# Fitting a minibinder to an IclR family regulator domain

The starting design is an 80-residue minibinder that lays one of its beta strands alongside a strand of its target, an IclR family transcriptional regulator domain-containing protein. Nothing here is measured: every structure and every outcome is a computed prediction.

Target sequence: PQTLVTDVGVRLPAHLTATGRAILAHLSRPHVRALFPGPAAFPMRTDRGPAGPAQLRQLLRAETERGWAVEDGYVTAGFATVADAVFDHGGHPIAAVGVTLRHHCPDDAIECGQTWPQLAGRVKVTAAALTAALHGRRGGS

Starting binder: MKIELARYNDKDDKIEEAFADLPFDDDEDFLLGVGLVYKDKIIPVEVDVKDGKEKEVDVDDDMVLVIKPNGGVILKKKKN

Predicted starting complex, target first:
Amino acid sequence: PQTLVTDVGVRLPAHLTATGRAILAHLSRPHVRALFPGPAAFPMRTDRGPAGPAQLRQLLRAETERGWAVEDGYVTAGFATVADAVFDHGGHPIAAVGVTLRHHCPDDAIECGQTWPQLAGRVKVTAAALTAALHGRRGGS
Amino acid sequence: MKIELARYNDKDDKIEEAFADLPFDDDEDFLLGVGLVYKDKIIPVEVDVKDGKEKEVDVDDDMVLVIKPNGGVILKKKKN
């Protein structure tokens, strides 16, 4: 079958998901540390993804600067997700929206990741519309 | 396609709803990802919007996440 394979309807680990990290990137550093205090809080699903606090912090810094989150193969091999956060009127992240697509990149060629900004742009329009509908505002980092 | 995000507001005892277009067509092969914040938890789920079935995911003793057939995701209190 051509269906996407994932754990539909099952809660996923926040550090591995683009939607989870889109939210984490806008939380305070003490808040993130409380959620992920040490290596035991980092269950892995594949051989990819942040396995500890230092790796997570590095990803979140990049995601905050870029303005959207991405994961490629952290949850399920061969699938990638781009996501962005949704905010309440106080600028706090309350949700995130993303899309998961098949991602076949036989090698890590330079152009393999160039579609992420275009995909992220499509998702960010939706996230911004949801924020606006909730009378929210994107929080400062 | 259109998606819905809704959450229960304890202070006003009502559901706050938002709708937005997701600029992906029915013939594109994708899953919708949704992350929700509840208390101190972040709850990422993936939704197959082509499934056509409503689904529920437990998130707490008194809260459930409902995934609607049209891609809506609602965090609400469980019935007693």

On the binder's strand 3, L31, G33, G35 and V37 form backbone hydrogen bonds with target T100, G98, A96 and I94. To one side, strand 2 and the loop after it lie against the target helix bearing R122, T126 and L130. To the other, strands 4 and 5 meet the target loop from V8 to P13, with strand 4 also reaching the helical stretch beyond.

Each trial mutates the best design so far, called the parent. Mutations always refer to the binder and carry forward only when the variant improves on its parent.

## The central strand pair

Trial 1 combines F19Y and G35Q, and the predicted effect is that binding gets much weaker. In the parent, binder F19 only grazes target L130 and A133, while binder G35 pairs with the backbone of target A96. The variant cannot be placed reliably on the target, so there are no new contacts to compare. Glutamine may be too bulky for a site in the middle of the paired strand, but the two mutations are not tested separately.

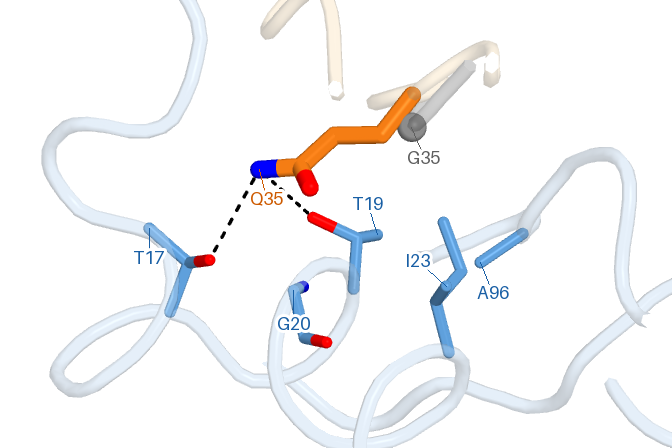
G35Q near target T17, T19, G20, I23 and A96, with the old residue in gray, the new side chain in orange and target residues in blue. Each close-up shows one of several predicted models, with close polar atoms joined by dashes; the text goes by what most predictions agree on, which may be fewer bonds.

With R7K and V37M in trial 2, the predicted interaction is essentially unaffected. Binder R7 rests against target I94, which the lysine hardly reaches. The methionine keeps valine's backbone bond and packing with target I94 but trades target I23 for L27. Exchanging one hydrophobic neighbor for another may amount to little.

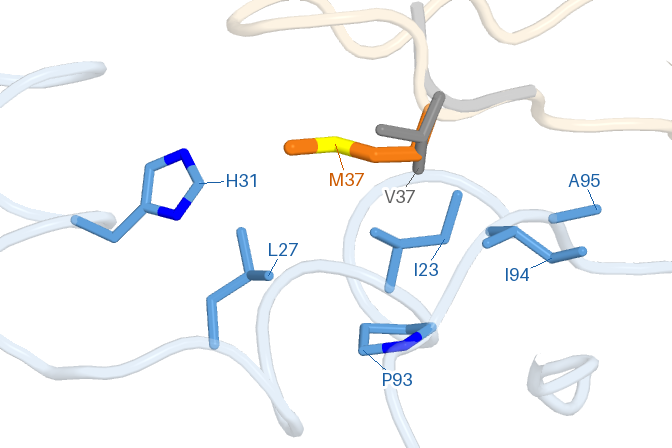
V37M with target I23, L27, H31 and I94.

Swapping in G35A in trial 3 is expected to leave the binder about as good as before. Alanine preserves the backbone bond to target A96 and adds a contact with target T19. There seems to be room for a methyl group, but it brings no clear advantage here and is not kept.

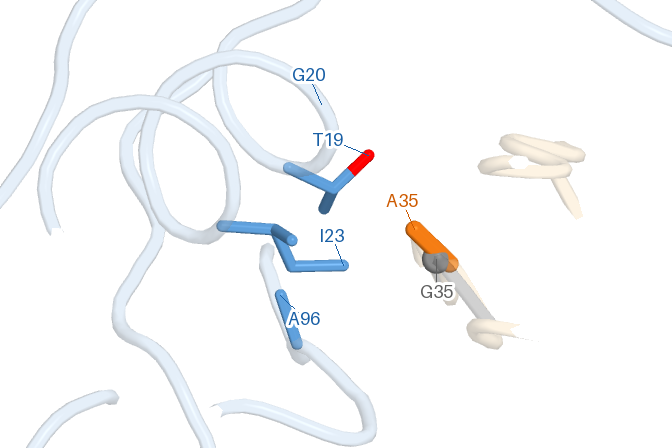
G35A with target T19, G20, I23 and A96.

## Loops and flanking strands

Trial 4's binder, with P23N, is predicted to be a comparable hit to the parent. Proline lies against target R122 and also hydrogen-bonds to it through the backbone. Asparagine retains only the bond, which suggests that the ring's packing contributes little.

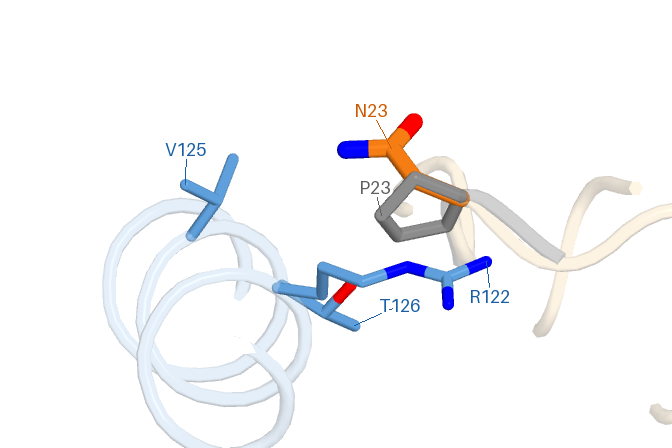
P23N beside target R122, V125 and T126.

Introducing D58S in trial 5 leaves the computed affinity about the same. Aspartate and serine alike sit at the fringe of target R11. The acid forms no salt bridge with that arginine, so removing its charge presumably gives up little.

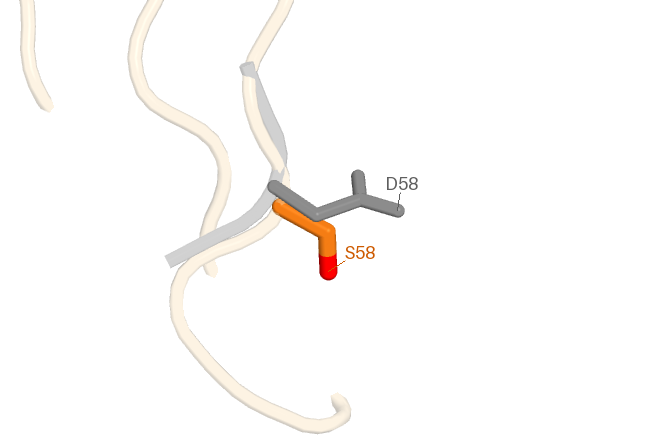
D58S, with no target residue near enough to be drawn.

Against the parent, the E46K variant of trial 6 wins on predicted affinity. On strand 4, the glutamate touches target L12 and T100, hydrogen-bonds to T100 and makes a backbone bond with target G9. Lysine gives up the G9 bond but still meets L12 and bonds to T100. It also reaches target D7 and adds a hydrogen bond to target T81, while elsewhere binder A18 loses contact with target L130.

A long, positive side chain plausibly suits this spot because it can lie along the leucine, donate hydrogen bonds to the threonines and complement the nearby aspartate, although no salt bridge is modelled. The E46K design becomes the parent.

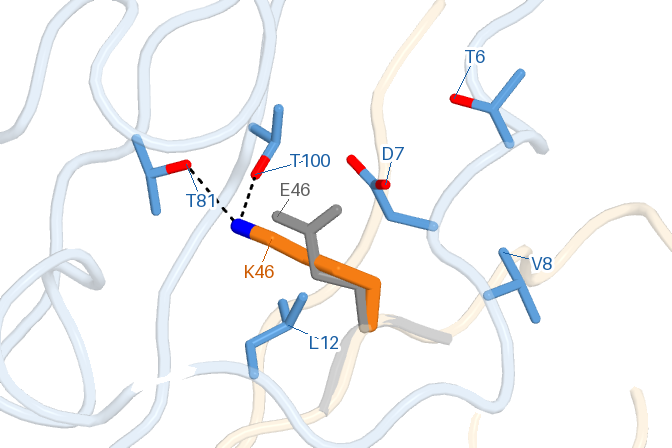
E46K among target D7, V8, L12, T81 and T100.

The predicted effect of D48S, in trial 7, is that binding gets weaker. Both versions of this loop residue touch target V8, and the only other difference is an added contact between binder F30 and target L101. The contacts do not explain the decline.

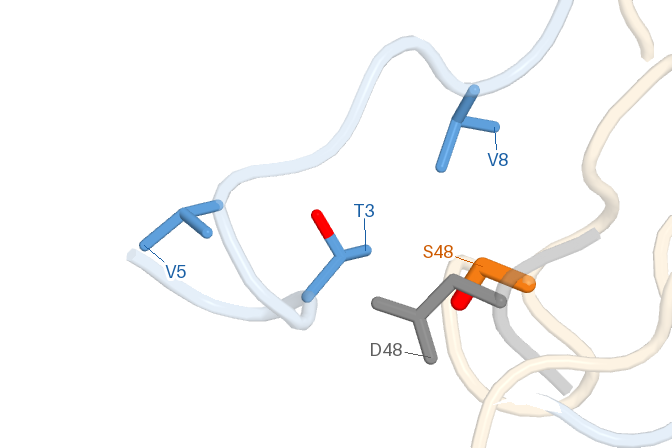
D48S near target T3, V5 and V8.

## From strand 2 through the loop to strand 3

With E28R in trial 8, the modelled interaction suffers. The glutamate forms a salt bridge with target R122, whereas the arginine settles against target L101. Binder F24 and F30 also pick up contacts with that leucine, but binder P23 loses its backbone bond to target R122. The extra packing apparently cannot make up for putting a like charge where that arginine had an acidic partner.

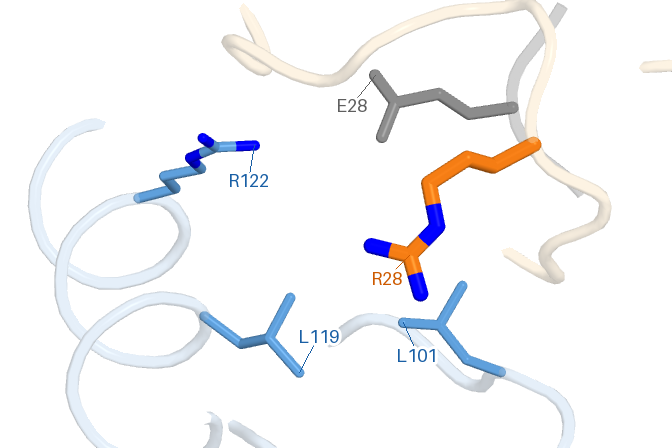
E28R with target L101, L119 and R122.

Swapping in F24L and L31M together, in trial 9, is expected to make a far weaker binder. Binder F24 spans target V99, L119 and R122, while the smaller leucine reaches only V99. At binder position 31, methionine keeps the backbone bond with target T100 but loses leucine's packing against target L4 and V8.

The changes spread further. The salt bridge from binder E28 disappears, and binder I3 and V57 part from target T126 and R11, respectively, though binder D40 gains a contact with target H31. Either mutation could be responsible, or both.

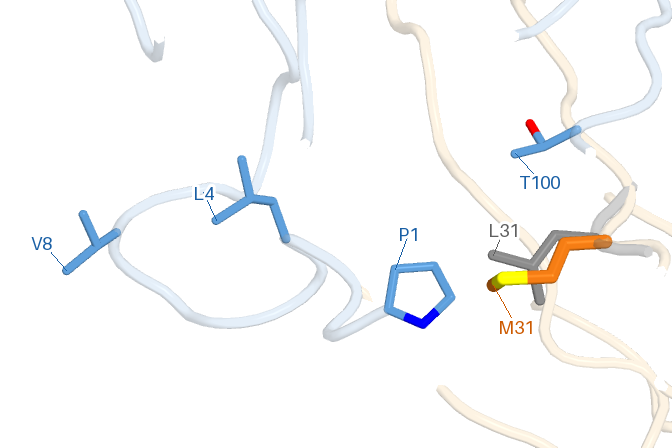
L31M with target P1, L4, V8 and T100.

Trial 10's binder, with F24G alone, is a far weaker predicted hit than the parent. Glycine leaves target V99 and L119 behind and only skims target R122. Binder I3 again loses target T126, while binder F30 gains target L101. This isolates position 24 as important, probably because the ring both covers hydrophobic surface and steadies its own loop.

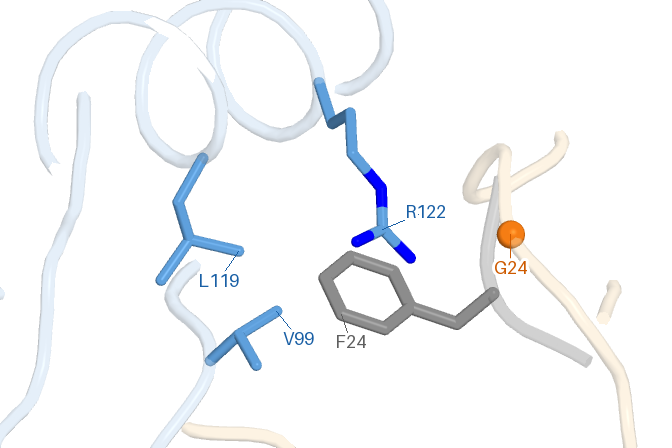
F24G facing target V99, L119 and R122.

Introducing L22M and V45N in trial 11 sharply lowers the predicted affinity. Binder L22 bridges target V99 and T126, and methionine holds only T126. Other links to the target helix also go: binder I3 with T126, binder L5 with L130, and the backbone bond from binder D21 to T126.

Binder position 45 remains peripheral, brushing target V10 and R11 as valine and G9 and V10 as asparagine. Asparagine is a poorer strand former, however, so the cost could lie in the binder's fold as well as in the lost packing.

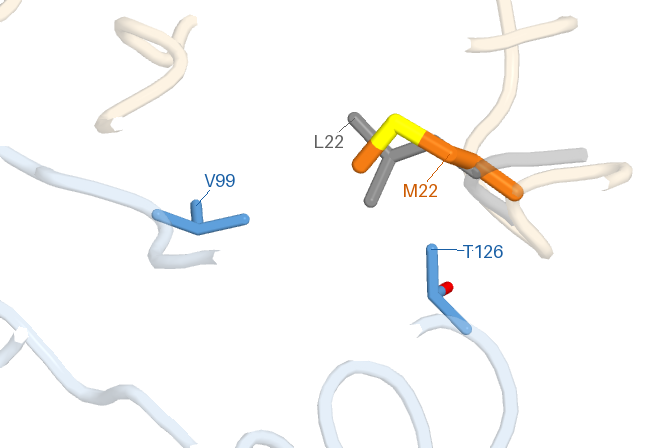
L22M beside target V99 and T126.

Against the parent, trial 12's L31V variant roughly ties on computed affinity. Valine no longer reaches target V8, but it keeps the contact with target L4 and the backbone bond with target T100. A shorter, strand-friendly hydrophobic residue appears sufficient. With no gain, the parent keeps its leucine.

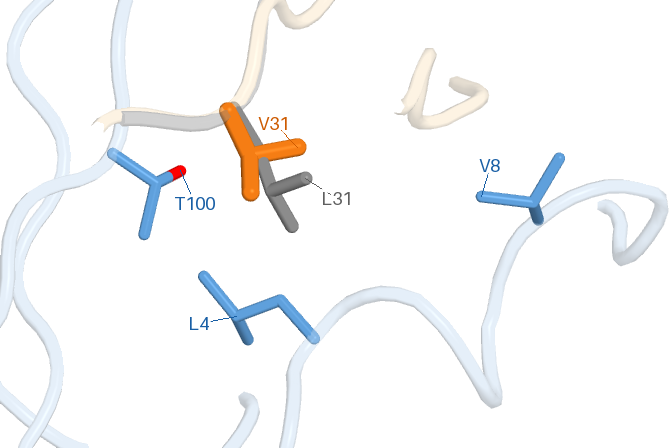
L31V with target L4, V8 and T100.

## Strands 4 and 5

Trial 13 tests P44K, and the predicted effect is that binding gets much weaker. Proline nestles among target L12, A14 and T17 and makes a backbone bond with L12. Lysine still touches L12 and T17 but loses both A14 and the bond.

The wider interface shifts too. Binder L22, L31 and I43 lose target V99, V8 and R11, respectively, while binder I3 gains target V97 and binder V45 and V57 gain target V8. The compact, rigid ring probably fits this recess and positions the backbone in a way that lysine cannot.

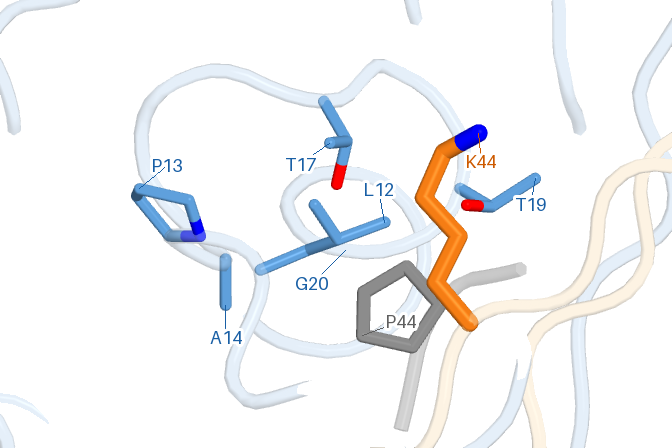
P44K among target L12, P13, A14 and T17.

With V57A in trial 14, the interaction is predicted to suffer. Valine sits against target G9 and R11, whereas alanine only just reaches G9, and binder L31 loses target V8. Strand 5 seems to need more than a methyl group to stay in touch with this target loop.

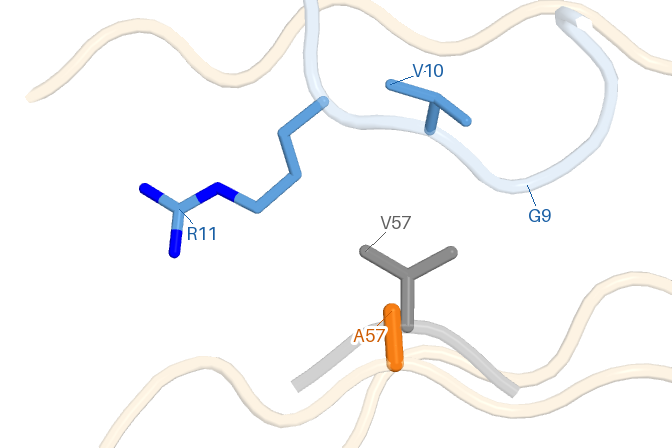
V57A alongside target G9, V10 and R11.

Swapping in I42Q in trial 15 is expected to leave a much weaker binder. Isoleucine occupies a hydrophobic patch formed by target A14, I23 and L24. Glutamine keeps I23 and L24 and gains a backbone hydrogen bond to target R11, but it loses A14, and binder L22 slips off target V99. The likely problem is a polar amide held against nonpolar side chains that cannot replace its bonds to water.

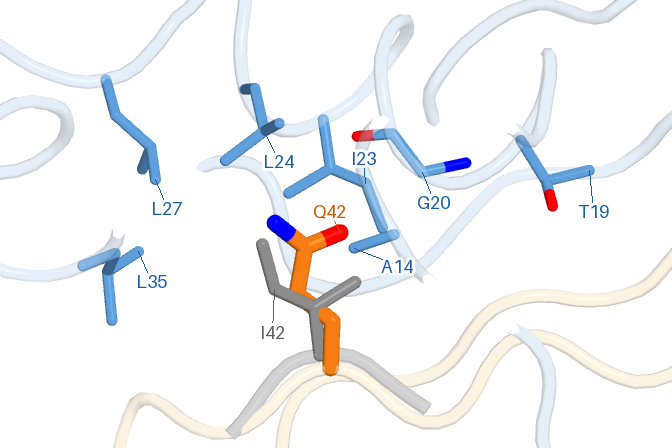
I42Q with target A14, I23, L24 and their neighbors.

## Side chains along the target strand

Trial 16 applies G35A to the parent carrying E46K, and the variant is a stronger predicted hit. As in trial 3, alanine keeps glycine's backbone bond with target A96 and adds packing against target T19. The methyl group may fill a small gap, but the local contacts do not reveal why it helps now and was neutral before. The two parents differ only by E46K, so the benefit may depend on that background. G35A is carried forward.

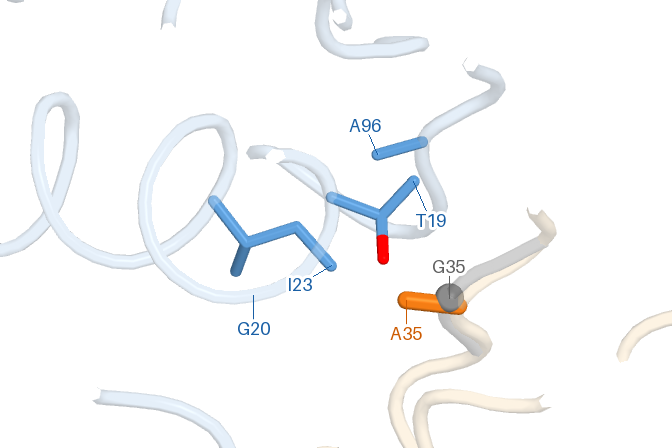
G35A beside target T19, G20, I23 and A96.

Introducing E17K and L22F in trial 17 raises the predicted affinity. Binder position 17 makes only glancing contact with target L134 before and after. Phenylalanine at binder position 22 keeps leucine's contacts with target V99 and T126 and extends over target V97 and G98. A flat ring covering the surface left open by a glycine is an appealing explanation, but the charge reversal at 17 could contribute too. Both mutations are kept.

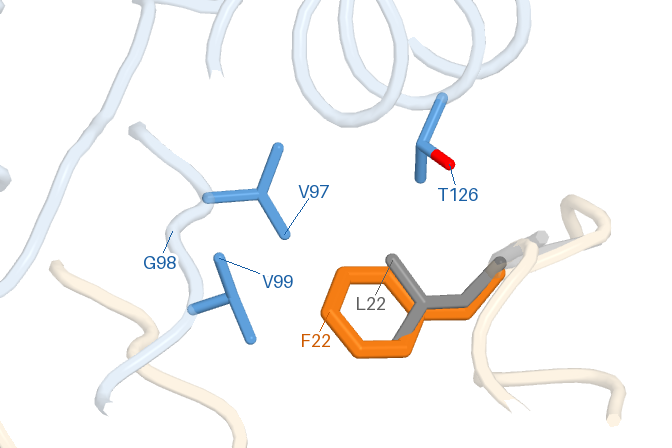
L22F against target V97, G98, V99 and T126.

## The whole complex

The best design carries E17K, L22F, G35A and E46K. It is predicted to bind far better than the starting design, and its interface is modelled with confidence.

Final binder: MKIELARYNDKDDKIEKAFADFPFDDDEDFLLGVALVYKDKIIPVKVDVKDGKEKEVDVDDDMVLVIKPNGGVILKKKKN

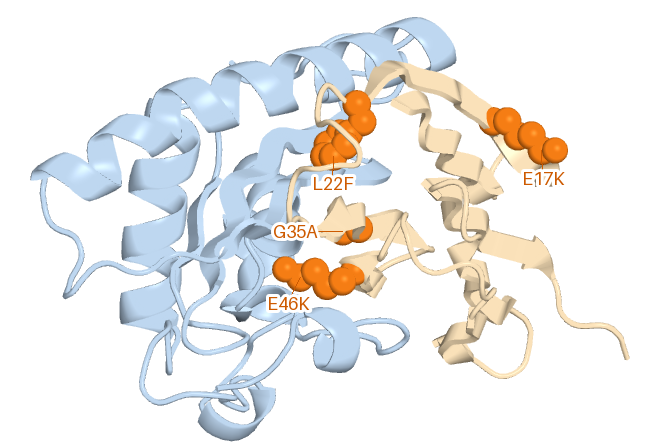
The final complex, with the target in pale blue, the binder in pale orange and the side chains that differ from the start as orange spheres.

## What this target wants from a binder

The predictions favor a strand paired with target I94 through T100, with close hydrophobic packing on both sides. Within that strand, binder position 35 does best as alanine, at least alongside K46. Position 31 accepts leucine or valine, and position 37 appears to accept valine or methionine.

Toward the target's R122 helix, they favor an aromatic ring at binder position 24 and an acid at 28. Phenylalanine at 22 also looks suitable, though it is tested only with E17K. On the other side, they favor hydrophobic isoleucine at binder position 42, proline at 44, valine at 57, and a lysine at 46 that reaches target D7, T81 and T100. Aspartate is preferred to serine at binder position 48 for reasons that remain unclear, while positions 23 and 58 tolerate the changes tried.

The changes to avoid, by these predictions, are stripping down binder F24 or V57, reversing the charge of E28, and putting long polar side chains in place of I42 or P44. Glutamine at 35, leucine at 24, methionine at 22 or 31 and asparagine at 45 also deserve caution, although each appears only as half of a pair.